# Editing a nanobody against the Prp protease of Filifactor

The target is the ribosomal processing cysteine protease Prp from Filifactor, possibly just one domain of it, and the binder is a nanobody. However plausible they look, the structures and binding effects described here are predictions, not measurements.

Target sequence: MTKISIIDNHVSKKLQISLEGHSGYADAGEDIVCSAISVLSQAIFNGITEVLKYDISYKVQDGYFYFEIPDSMLKQDSRVKALLDTFVLNLKDLEIQYKDYIKLCIEEVH

Starting nanobody: QVQLVESGGGLVQAEGSLRLSCLVSGDYDESDTMGWYRQAPGKQREFVARINPFGIISYADSVRGRFTISKDNSKKTLYLQMGSLQPEDTAVYYCRLFGLDDYWGQGTQVTVSS

Co-folded model of the target and the binder:
């Protein structure tokens, strides 16, 4: 089960995204569910950092990817919002297709 | 904890070449972004080049085609090969390593005379 967490954190004023765990769909290297999530998350991250030229905080480890988007960046640049809405749209579609392997949680923290 | 030490700066004539090195010490994440930034007198620090955690290399437009970033993980060293140097490239060059944490070197002076 790959757990994907999106937290709108009003205390830290950041959108926090984490992806962790193995899907359990197939072995490492043959897991199309893990591959789909990895390509999607990397595309959004690279869109923000390499296309839009923002520096954002992140961590990459085996089986774990985390990044955060300041609320100010979301408010100032509609292109960032468009990328993140695209991310969520596609994550919801993947969760439907692979419901036993993906769990998407979207929360707010006050 | 993590320390970055730049070297290889100096005085060079226009159209010359210089190679900067940044030695990384300490327990760092090799998947962190490694990059070069520069600050000319009276200007804000600006991006020059970086290697992101997925291996994508990016350059500022002003240096594309003239500068080459590379790294050697076995030597824990980031490089910047600078060619076709111009007086406008005169700046202090800083090495940066960032991900969750943000580390900067002390900088190395590059001066390009006409």
């Amino acid at each position: 089960m790959t757990k994907i967490s999106i937290i709108d954190n009003h205390v830290s004023k950041k959108l926090q995204i984490s992806l962790e765990g193995h899907s359990g769909y197939a072995d490492a290297g043959e897991d199309i569910v893990c591959s789909a999530i990895s390509v999607l998350s990397q595309a959004i991250f690279n869109g923000i950092t390499e296309v839009l030229k923002y520096d954002i905080s992140y961590k990459v480890q085996d089986g774990y990817f985390y990044f955060e988007i300041p609320d100010s960046m979301l408010k100032q640049d509609s292109r960032v919002k468009a990328l993140l809405d695209t991310f969520v749209l596609n994550l919801k579609d993947l969760e439907i297709q692979y419901k036993d392997y993906i769990k998407l949680c979207i929360e707010e923290v006050h | 904890q993590v320390q970055l030490v730049e070297s290889g700066g100096g005085l060079v004539q226009a159209e010359g070449s210089l190679r900067l090195s940044c030695l990384v010490s300490g327990d760092y994440d090799e998947s962190d972004t490694m990059g070069w930034y520069r600050q000319a007198p009276g200007k804000q620090r600006e991006f020059v080049a970086r290697i992101n955690p997925f291996g994508i290399i990016s350059y500022a437009d002003s240096v594309r085609g003239r500068f080459t970033i590379s790294k050697d993980n076995s030597k824990k060293t980031l490089y910047l090969q600078m060619g076709s140097l111009q007086p406008e490239d005169t700046a202090v060059y800083y090495c940066r390593l960032f991900g969750l944490d943000d580390y900067w070197g002390q900088g190395t002076q590059v001066t390009v005379s006409s």

Residues are numbered sequentially along each chain, not by an antibody scheme.

The nanobody sits across a target helix (Q42 to E50), a loop (D55 to S57) and the strand that follows. Its CDR2 faces the helix and nearby nonpolar side chains, CDR1 hydrogen-bonds to the strand, and CDR3 meets both loop and strand. Each mutant is made from the incumbent, the best design so far, and compared with it. Edits always refer to the nanobody.

## 1. G99I

In CDR3, G99 shares a backbone-to-backbone hydrogen bond with target Y58. With isoleucine here, the mutant scores far below the starting design and cannot be placed reliably on the target. Glycine, having no side chain, may allow a close approach or a backbone shape that isoleucine resists.

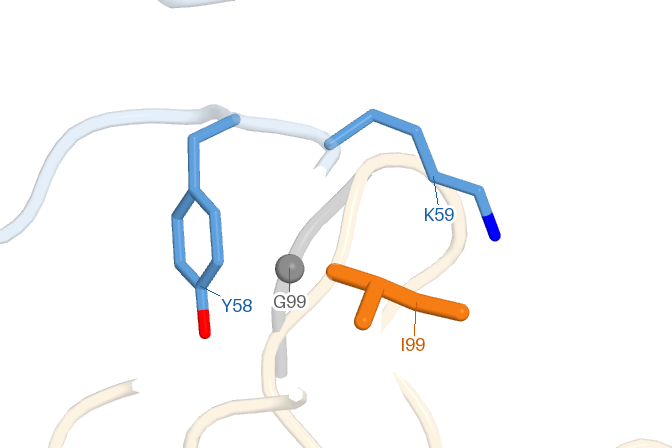
G99I beside target Y58 and K59, with the old residue in gray, the new in orange and the target's in blue. Here and below, any dashes link polar atoms that lie close in one sampled model; some don't hold up in repeat predictions, and the text doesn't count them.

## 2. F54L

The ring of F54, in CDR2, nestles among target Q42, F45, V60 and F65. The leucine mutant is predicted to bind far more weakly, and its position is uncertain. Leucine is also nonpolar, so this patch probably needs the size or flat shape of phenylalanine as well.

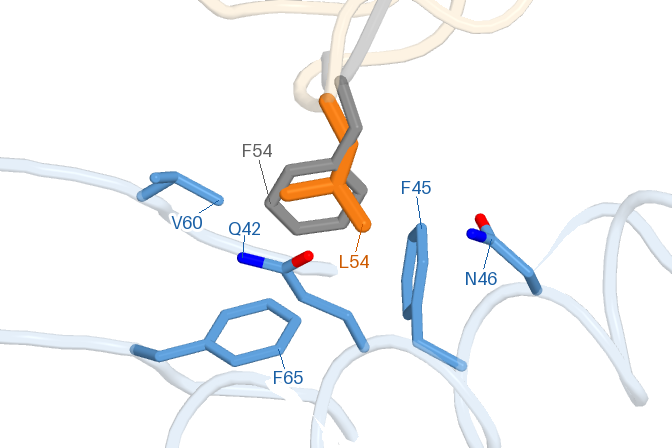
F54L among target Q42, F45, N46, V60 and F65.

## 3. R50Y, P53W and G99A

In CDR2, R50 forms salt bridges with target E50 and D55 and hydrogen-bonds to the T49 backbone, while P53 rests against target F45, Y58 and V60. G99 bonds to the target's Y58 backbone.

Predicted affinity is far lower, with no dependable model of the complex. Lost charge or added bulk could be responsible, but the effects cannot be separated.

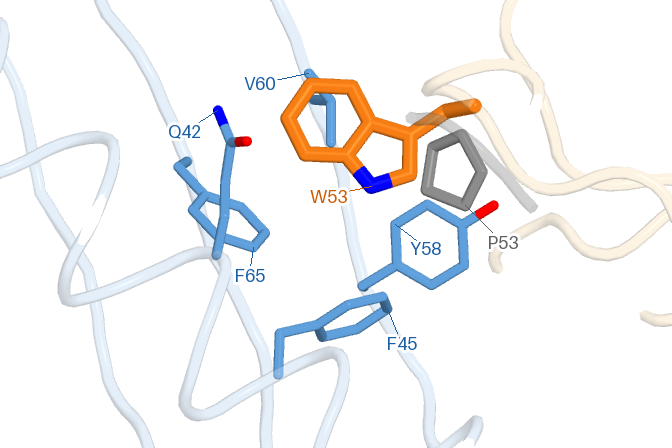
P53W laid onto the earlier pose, with target Q42, F45, Y58, V60 and F65.

## 4. F98I

F98 in CDR3 leans on target D55, and its backbone hydrogen-bonds to target Y58. Computed binding goes down sharply with isoleucine. Yet I98 keeps both interactions, and others appear, including a bond from the binder's G99 backbone to target S57. The contacts do not explain this loss.

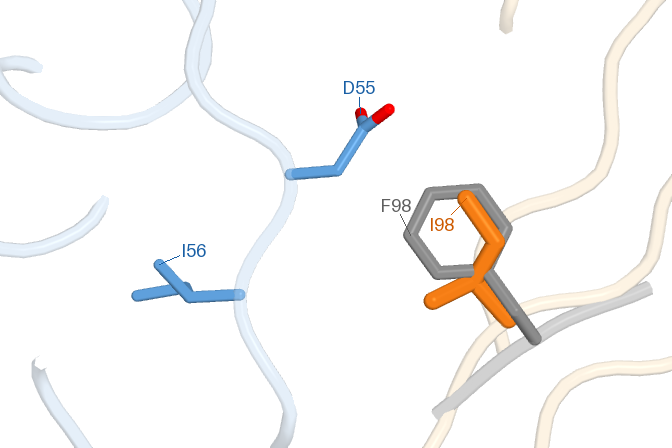
F98I next to target D55 and I56.

## 5. F54W, F98Y and L100Y

F54 occupies the patch around target F45, and F98 touches target D55. L100, in CDR3, lies against target Y58, K59 and Y66 and pairs with the Y58 backbone.

The mutant is predicted to bind far worse, and no trustworthy pose emerges. Every replacement is larger, so crowding is plausible, though no single edit can be blamed.

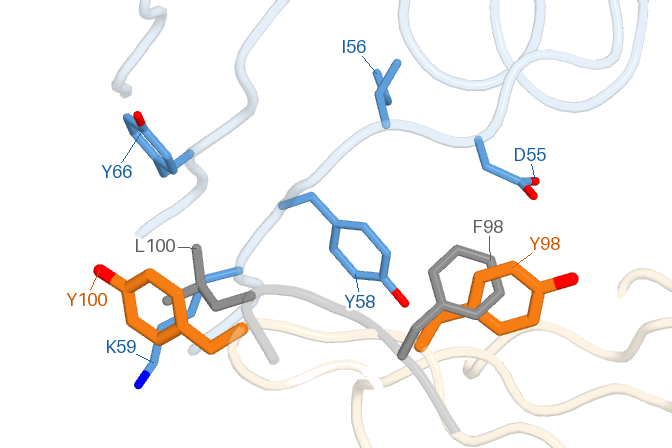
L100Y and F98Y laid onto the earlier pose, with target D55, I56, Y58, K59 and Y66.

## 6. F54D, G99Y and L100V

These edits replace the ring that meets target F45 and F65, along with both CDR3 residues that pair with the target's Y58 backbone. The result scores far below the incumbent, and its placement is unresolved. Burying aspartate among nonpolar groups is usually costly, although either CDR3 edit may also contribute.

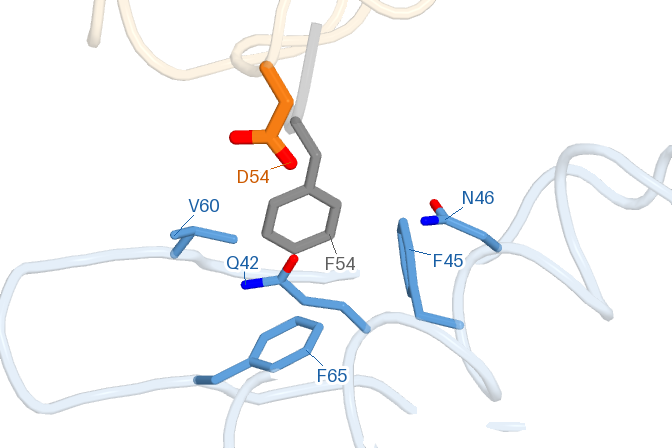
F54D laid onto the earlier pose, with target Q42, F45, N46, V60 and F65.

## 7. L100M

L100 contacts target Y58, K59 and Y66. With methionine in its place, predicted affinity is higher. M100 retains those contacts and the backbone bond to Y58, and it also reaches target S57. Its longer, unbranched chain probably follows the strand's surface more easily. L100M is carried forward.

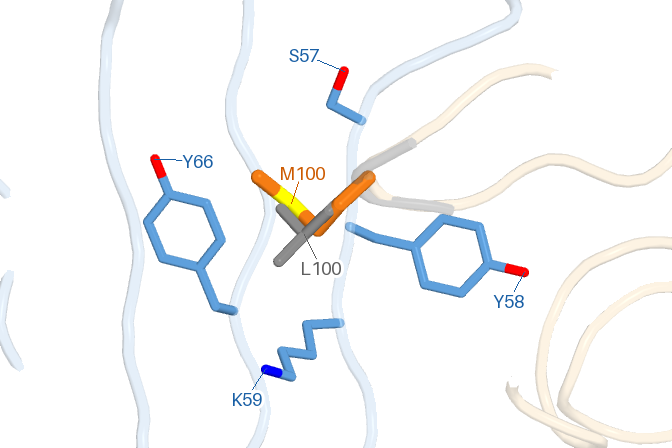
L100M against target S57, Y58, K59 and Y66.

## 8. M100Y

M100 stretches over target S57, Y58, K59 and Y66. The tyrosine mutant is predicted to bind worse than the incumbent. Y100 preserves the backbone bond to target Y58 but otherwise rests only on K59. A rigid ring seems less able to settle along this surface.

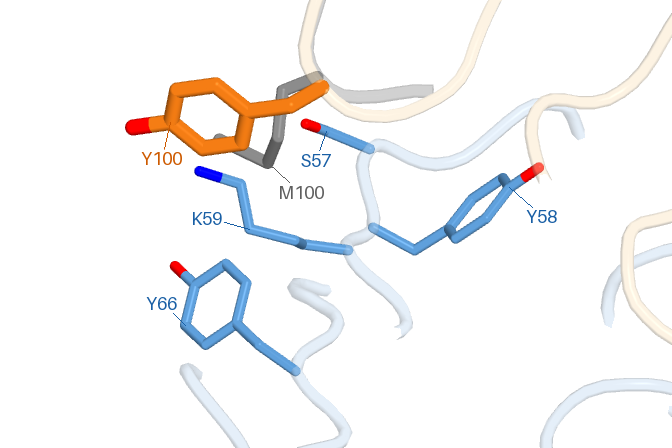
M100Y with target S57, Y58, K59 and Y66.

## 9. R50Y, F54L and M100S

R50 pairs with target E50 and D55, F54 sits in the nonpolar patch, and M100 covers the strand around target K59. Computed binding goes down steeply, leaving no reliable pose to inspect. F54L was very damaging alone and may be sufficient here, so we learn little about the other edits.

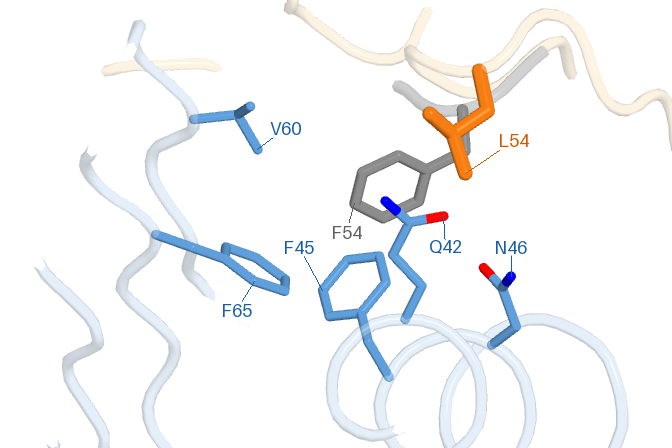
F54L laid onto the earlier pose, with target Q42, F45, N46, V60 and F65.

## 10. R50G, F54Y and R96Y

Both R50 and the CDR3 residue R96 form salt bridges to target D55, while F54 meets target F45 and its neighbors. This mutant is predicted to bind far more weakly, and how it would sit is unclear. Removing both arginines plausibly leaves the target's acidic groups without partners, and the hydroxyl of binder Y54 may suit the patch poorly.

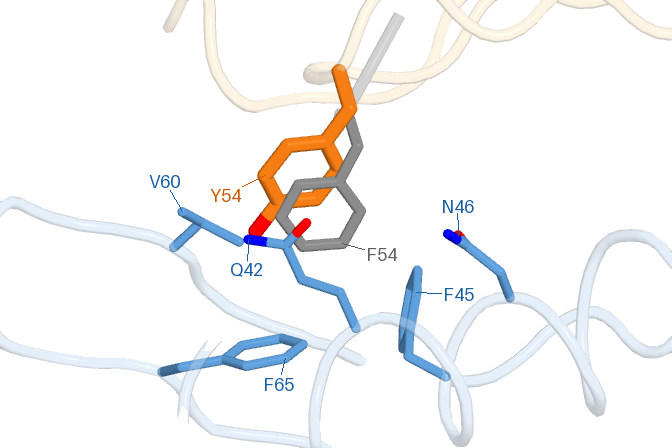
F54Y laid onto the earlier pose, with target Q42, F45, N46, V60 and F65.

## 11. R50S, P53L and F54Y

All three edits fall in CDR2, where R50 engages target E50 and D55, and P53 and F54 share target F45 and V60. Predicted affinity is far lower, and the complex cannot be modelled with confidence. The edits may spoil charge pairing, nonpolar fit or both.

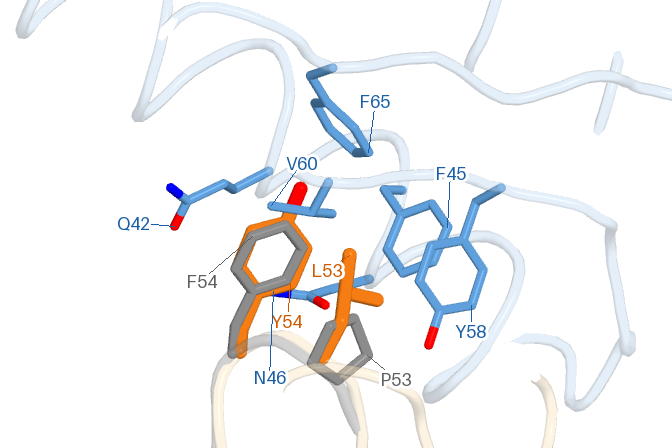
F54Y and P53L laid onto the earlier pose, with target Q42, F45, N46, Y58, V60 and F65.

## 12. R50K, I56V and F98R

In the incumbent, R50 reaches target T49, E50 and D55, I56 in CDR2 lies against target N46 and E50, and F98 rests on target D55. The mutant is predicted to bind more tightly.

R98 forms a salt bridge with target D55, touches and hydrogen-bonds to S57, and keeps the backbone bond to Y58. K50 retains only the bridge to target E50, V56 merely grazes the helix, and binder D102 now lies near the like-charged target D55. Giving that aspartate a positive partner in place of a ring likely outweighs these costs, though no mutant isolates F98R. All three edits are carried forward.

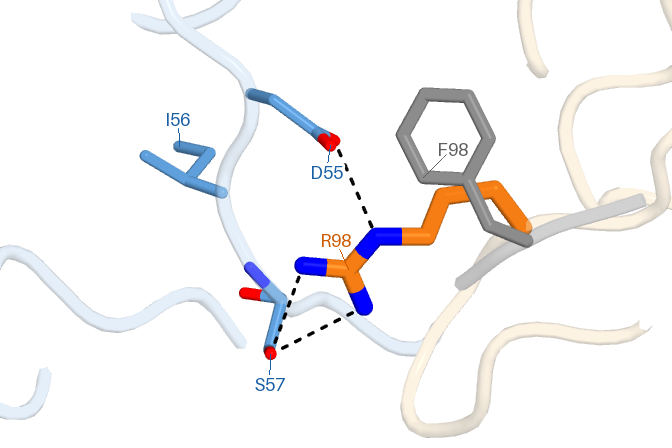
F98R beside target D55, I56 and S57.

## 13. N52R

N52 in CDR2 hydrogen-bonds to N46 and E50 on the target helix. With arginine, the design scores below the incumbent. R52 gains a salt bridge to target E50 but gives up the bond to N46. Nearby, binder S58 loses target E50, P53 loses target V60, and F54 loses target F45. The long side chain appears to buy its salt bridge by unsettling its neighbors.

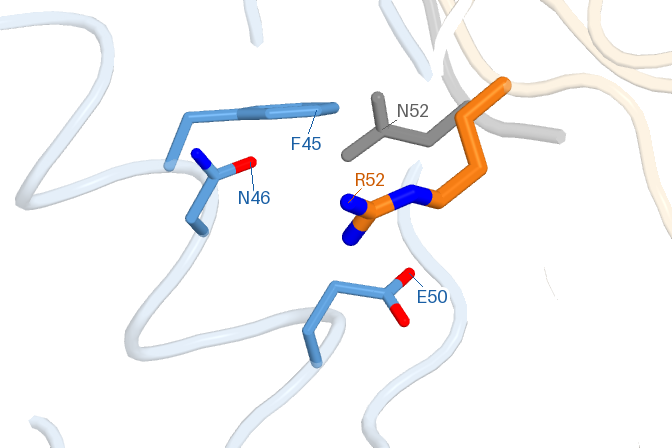
N52R with target F45, N46 and E50.

## 14. R96E

R96 makes a salt bridge with target D55, and this edit reverses its charge. Computed binding goes down by a wide margin. E96 finds no lasting contact, and binder R98 loses its hydrogen bond to target S57. The likely cause is that an attraction to the acidic loop has become a repulsion.

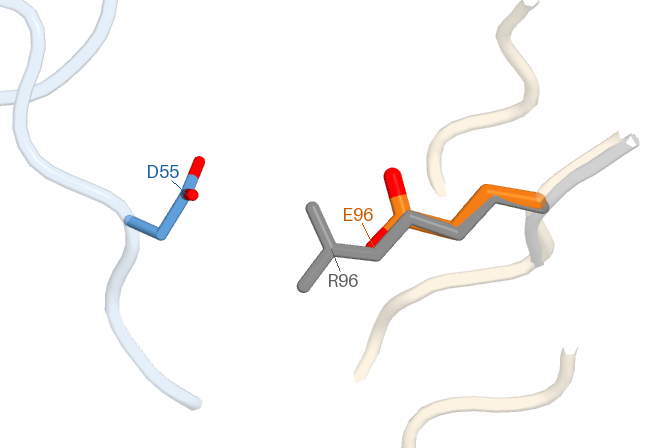
R96E near target D55.

## 15. E30S, D32L and M34W

In CDR1, E30 and M34 have no consistent contact with the target, and D32 only brushes target Y58. The mutant is predicted to bind better.

S30 now lies against target K59 and hydrogen-bonds to the V60 backbone. Binder D29 gains hydrogen bonds to target Q61, and binder S31 pairs backbone to backbone with target V60. L32 remains marginal, and W34 makes no lasting contact. CDR1 seems to settle more closely along the strand, though any of the edits could be reshaping it. All three join the incumbent.

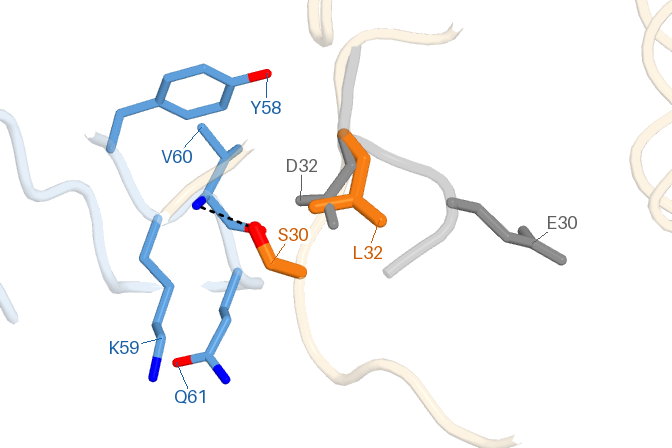
E30S and D32L, with the old binder laid onto the new pose, beside target Y58, K59, V60 and Q61.

## 16. S31T, P53L and R98L

S31 touches target V60 and pairs with its backbone, P53 meets target F45, Y58 and V60, and R98 engages target D55, S57 and Y58. The mutant scores far below the incumbent.

L53 keeps the same neighbors, but L98 cannot form a salt bridge, and T31 loses the backbone pairing with target V60. The hydrogen bonds from binder D29 and S30 vanish too. Binder Y37 and K50 pick up target D55, apparently without making up for these losses.

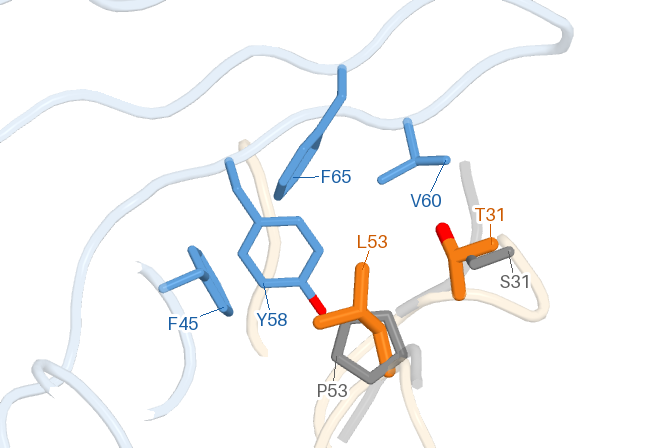
P53L and S31T with target F45, Y58, V60 and F65.

## 17. S31I, R98W and M100V

S31 pairs with target V60, R98 bridges to target D55, and M100 spans target S57 to K59 and Y66. Predicted affinity is far lower.

I31 keeps the contacts of serine. W98 offers target D55 a hydrogen bond but no charge, and V100 no longer reaches target S57 or Y66. The binder also loses the R96 salt bridge and the hydrogen bonds from S30 and G99. A loosened CDR3 is a reasonable explanation, with the blame undivided among the edits.

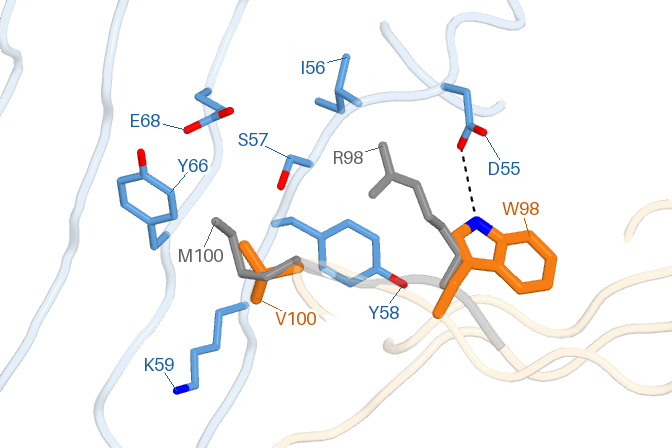
M100V and R98W with target D55, I56, S57, Y58, K59, Y66 and E68.

## 18. D29S, P53Y and G99D

D29 hydrogen-bonds to target Q61, P53 fits against target F45, Y58 and V60, and G99 pairs with the target's Y58 backbone. The mutant is predicted to bind far worse.

Binder D99 and D101 gain salt bridges to target K59, but the backbone bond at position 99 disappears. Y53 touches only target V60, and CDR1 loses hydrogen bonds to target V60 and Q61. Exposed charge pairs probably cannot repay the loss of a close fit along the strand.

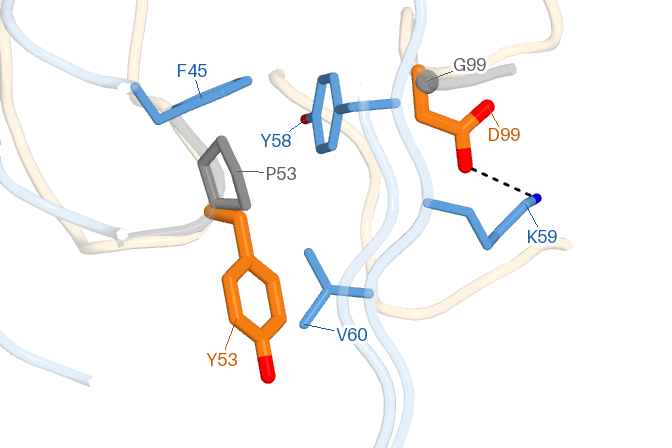
G99D and P53Y with target F45, Y58, K59 and V60.

## The final design and what the target wants

The best design overall is mutant 15, which carries E30S, D32L, M34W, R50K, I56V, F98R and L100M. It is predicted to bind far better than the start, and its interface is modelled with confidence.

Final nanobody: QVQLVESGGGLVQAEGSLRLSCLVSGDYDSSLTWGWYRQAPGKQREFVAKINPFGVISYADSVRGRFTISKDNSKKTLYLQMGSLQPEDTAVYYCRLRGMDDYWGQGTQVTVSS

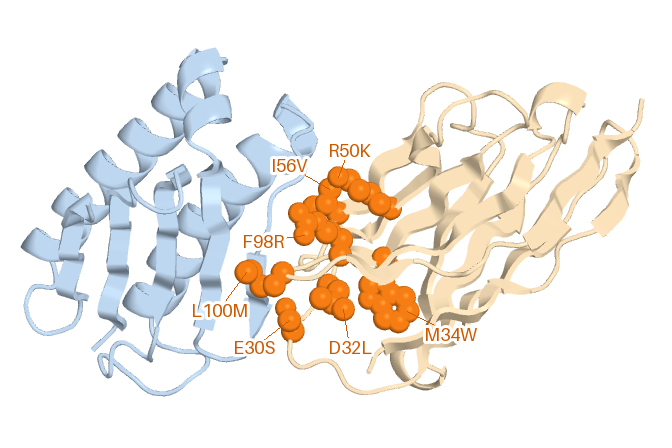
The final complex, with the target in pale blue, the binder in pale orange and the side chains that differ from the start as orange spheres.

At the patch around target F45, V60 and F65, the predictions favor keeping binder P53 and F54. Every mutant that changes either fares far worse, although only F54L is tested alone. Beside them, the short polar side chains of binder N52 and S58 suit the helix.

At target E50 and D55, the predictions favor positive partners: binder K50 for the former, and R96 and R98 for the latter. The evidence is most direct for R96, since the other two arrive together.

Along the strand from target Y58 to Q61, they favor close hydrogen bonding, much of it through the backbone. Binder D29, S30, S31, T33 and G99 supply this with small residues, while flexible methionine does better at position 100 than leucine or tyrosine.

The predictions argue against bulk at binder position 99, isoleucine at 98, negative charge at 96, and new salt bridges that come at the expense of existing hydrogen bonds and nonpolar fit.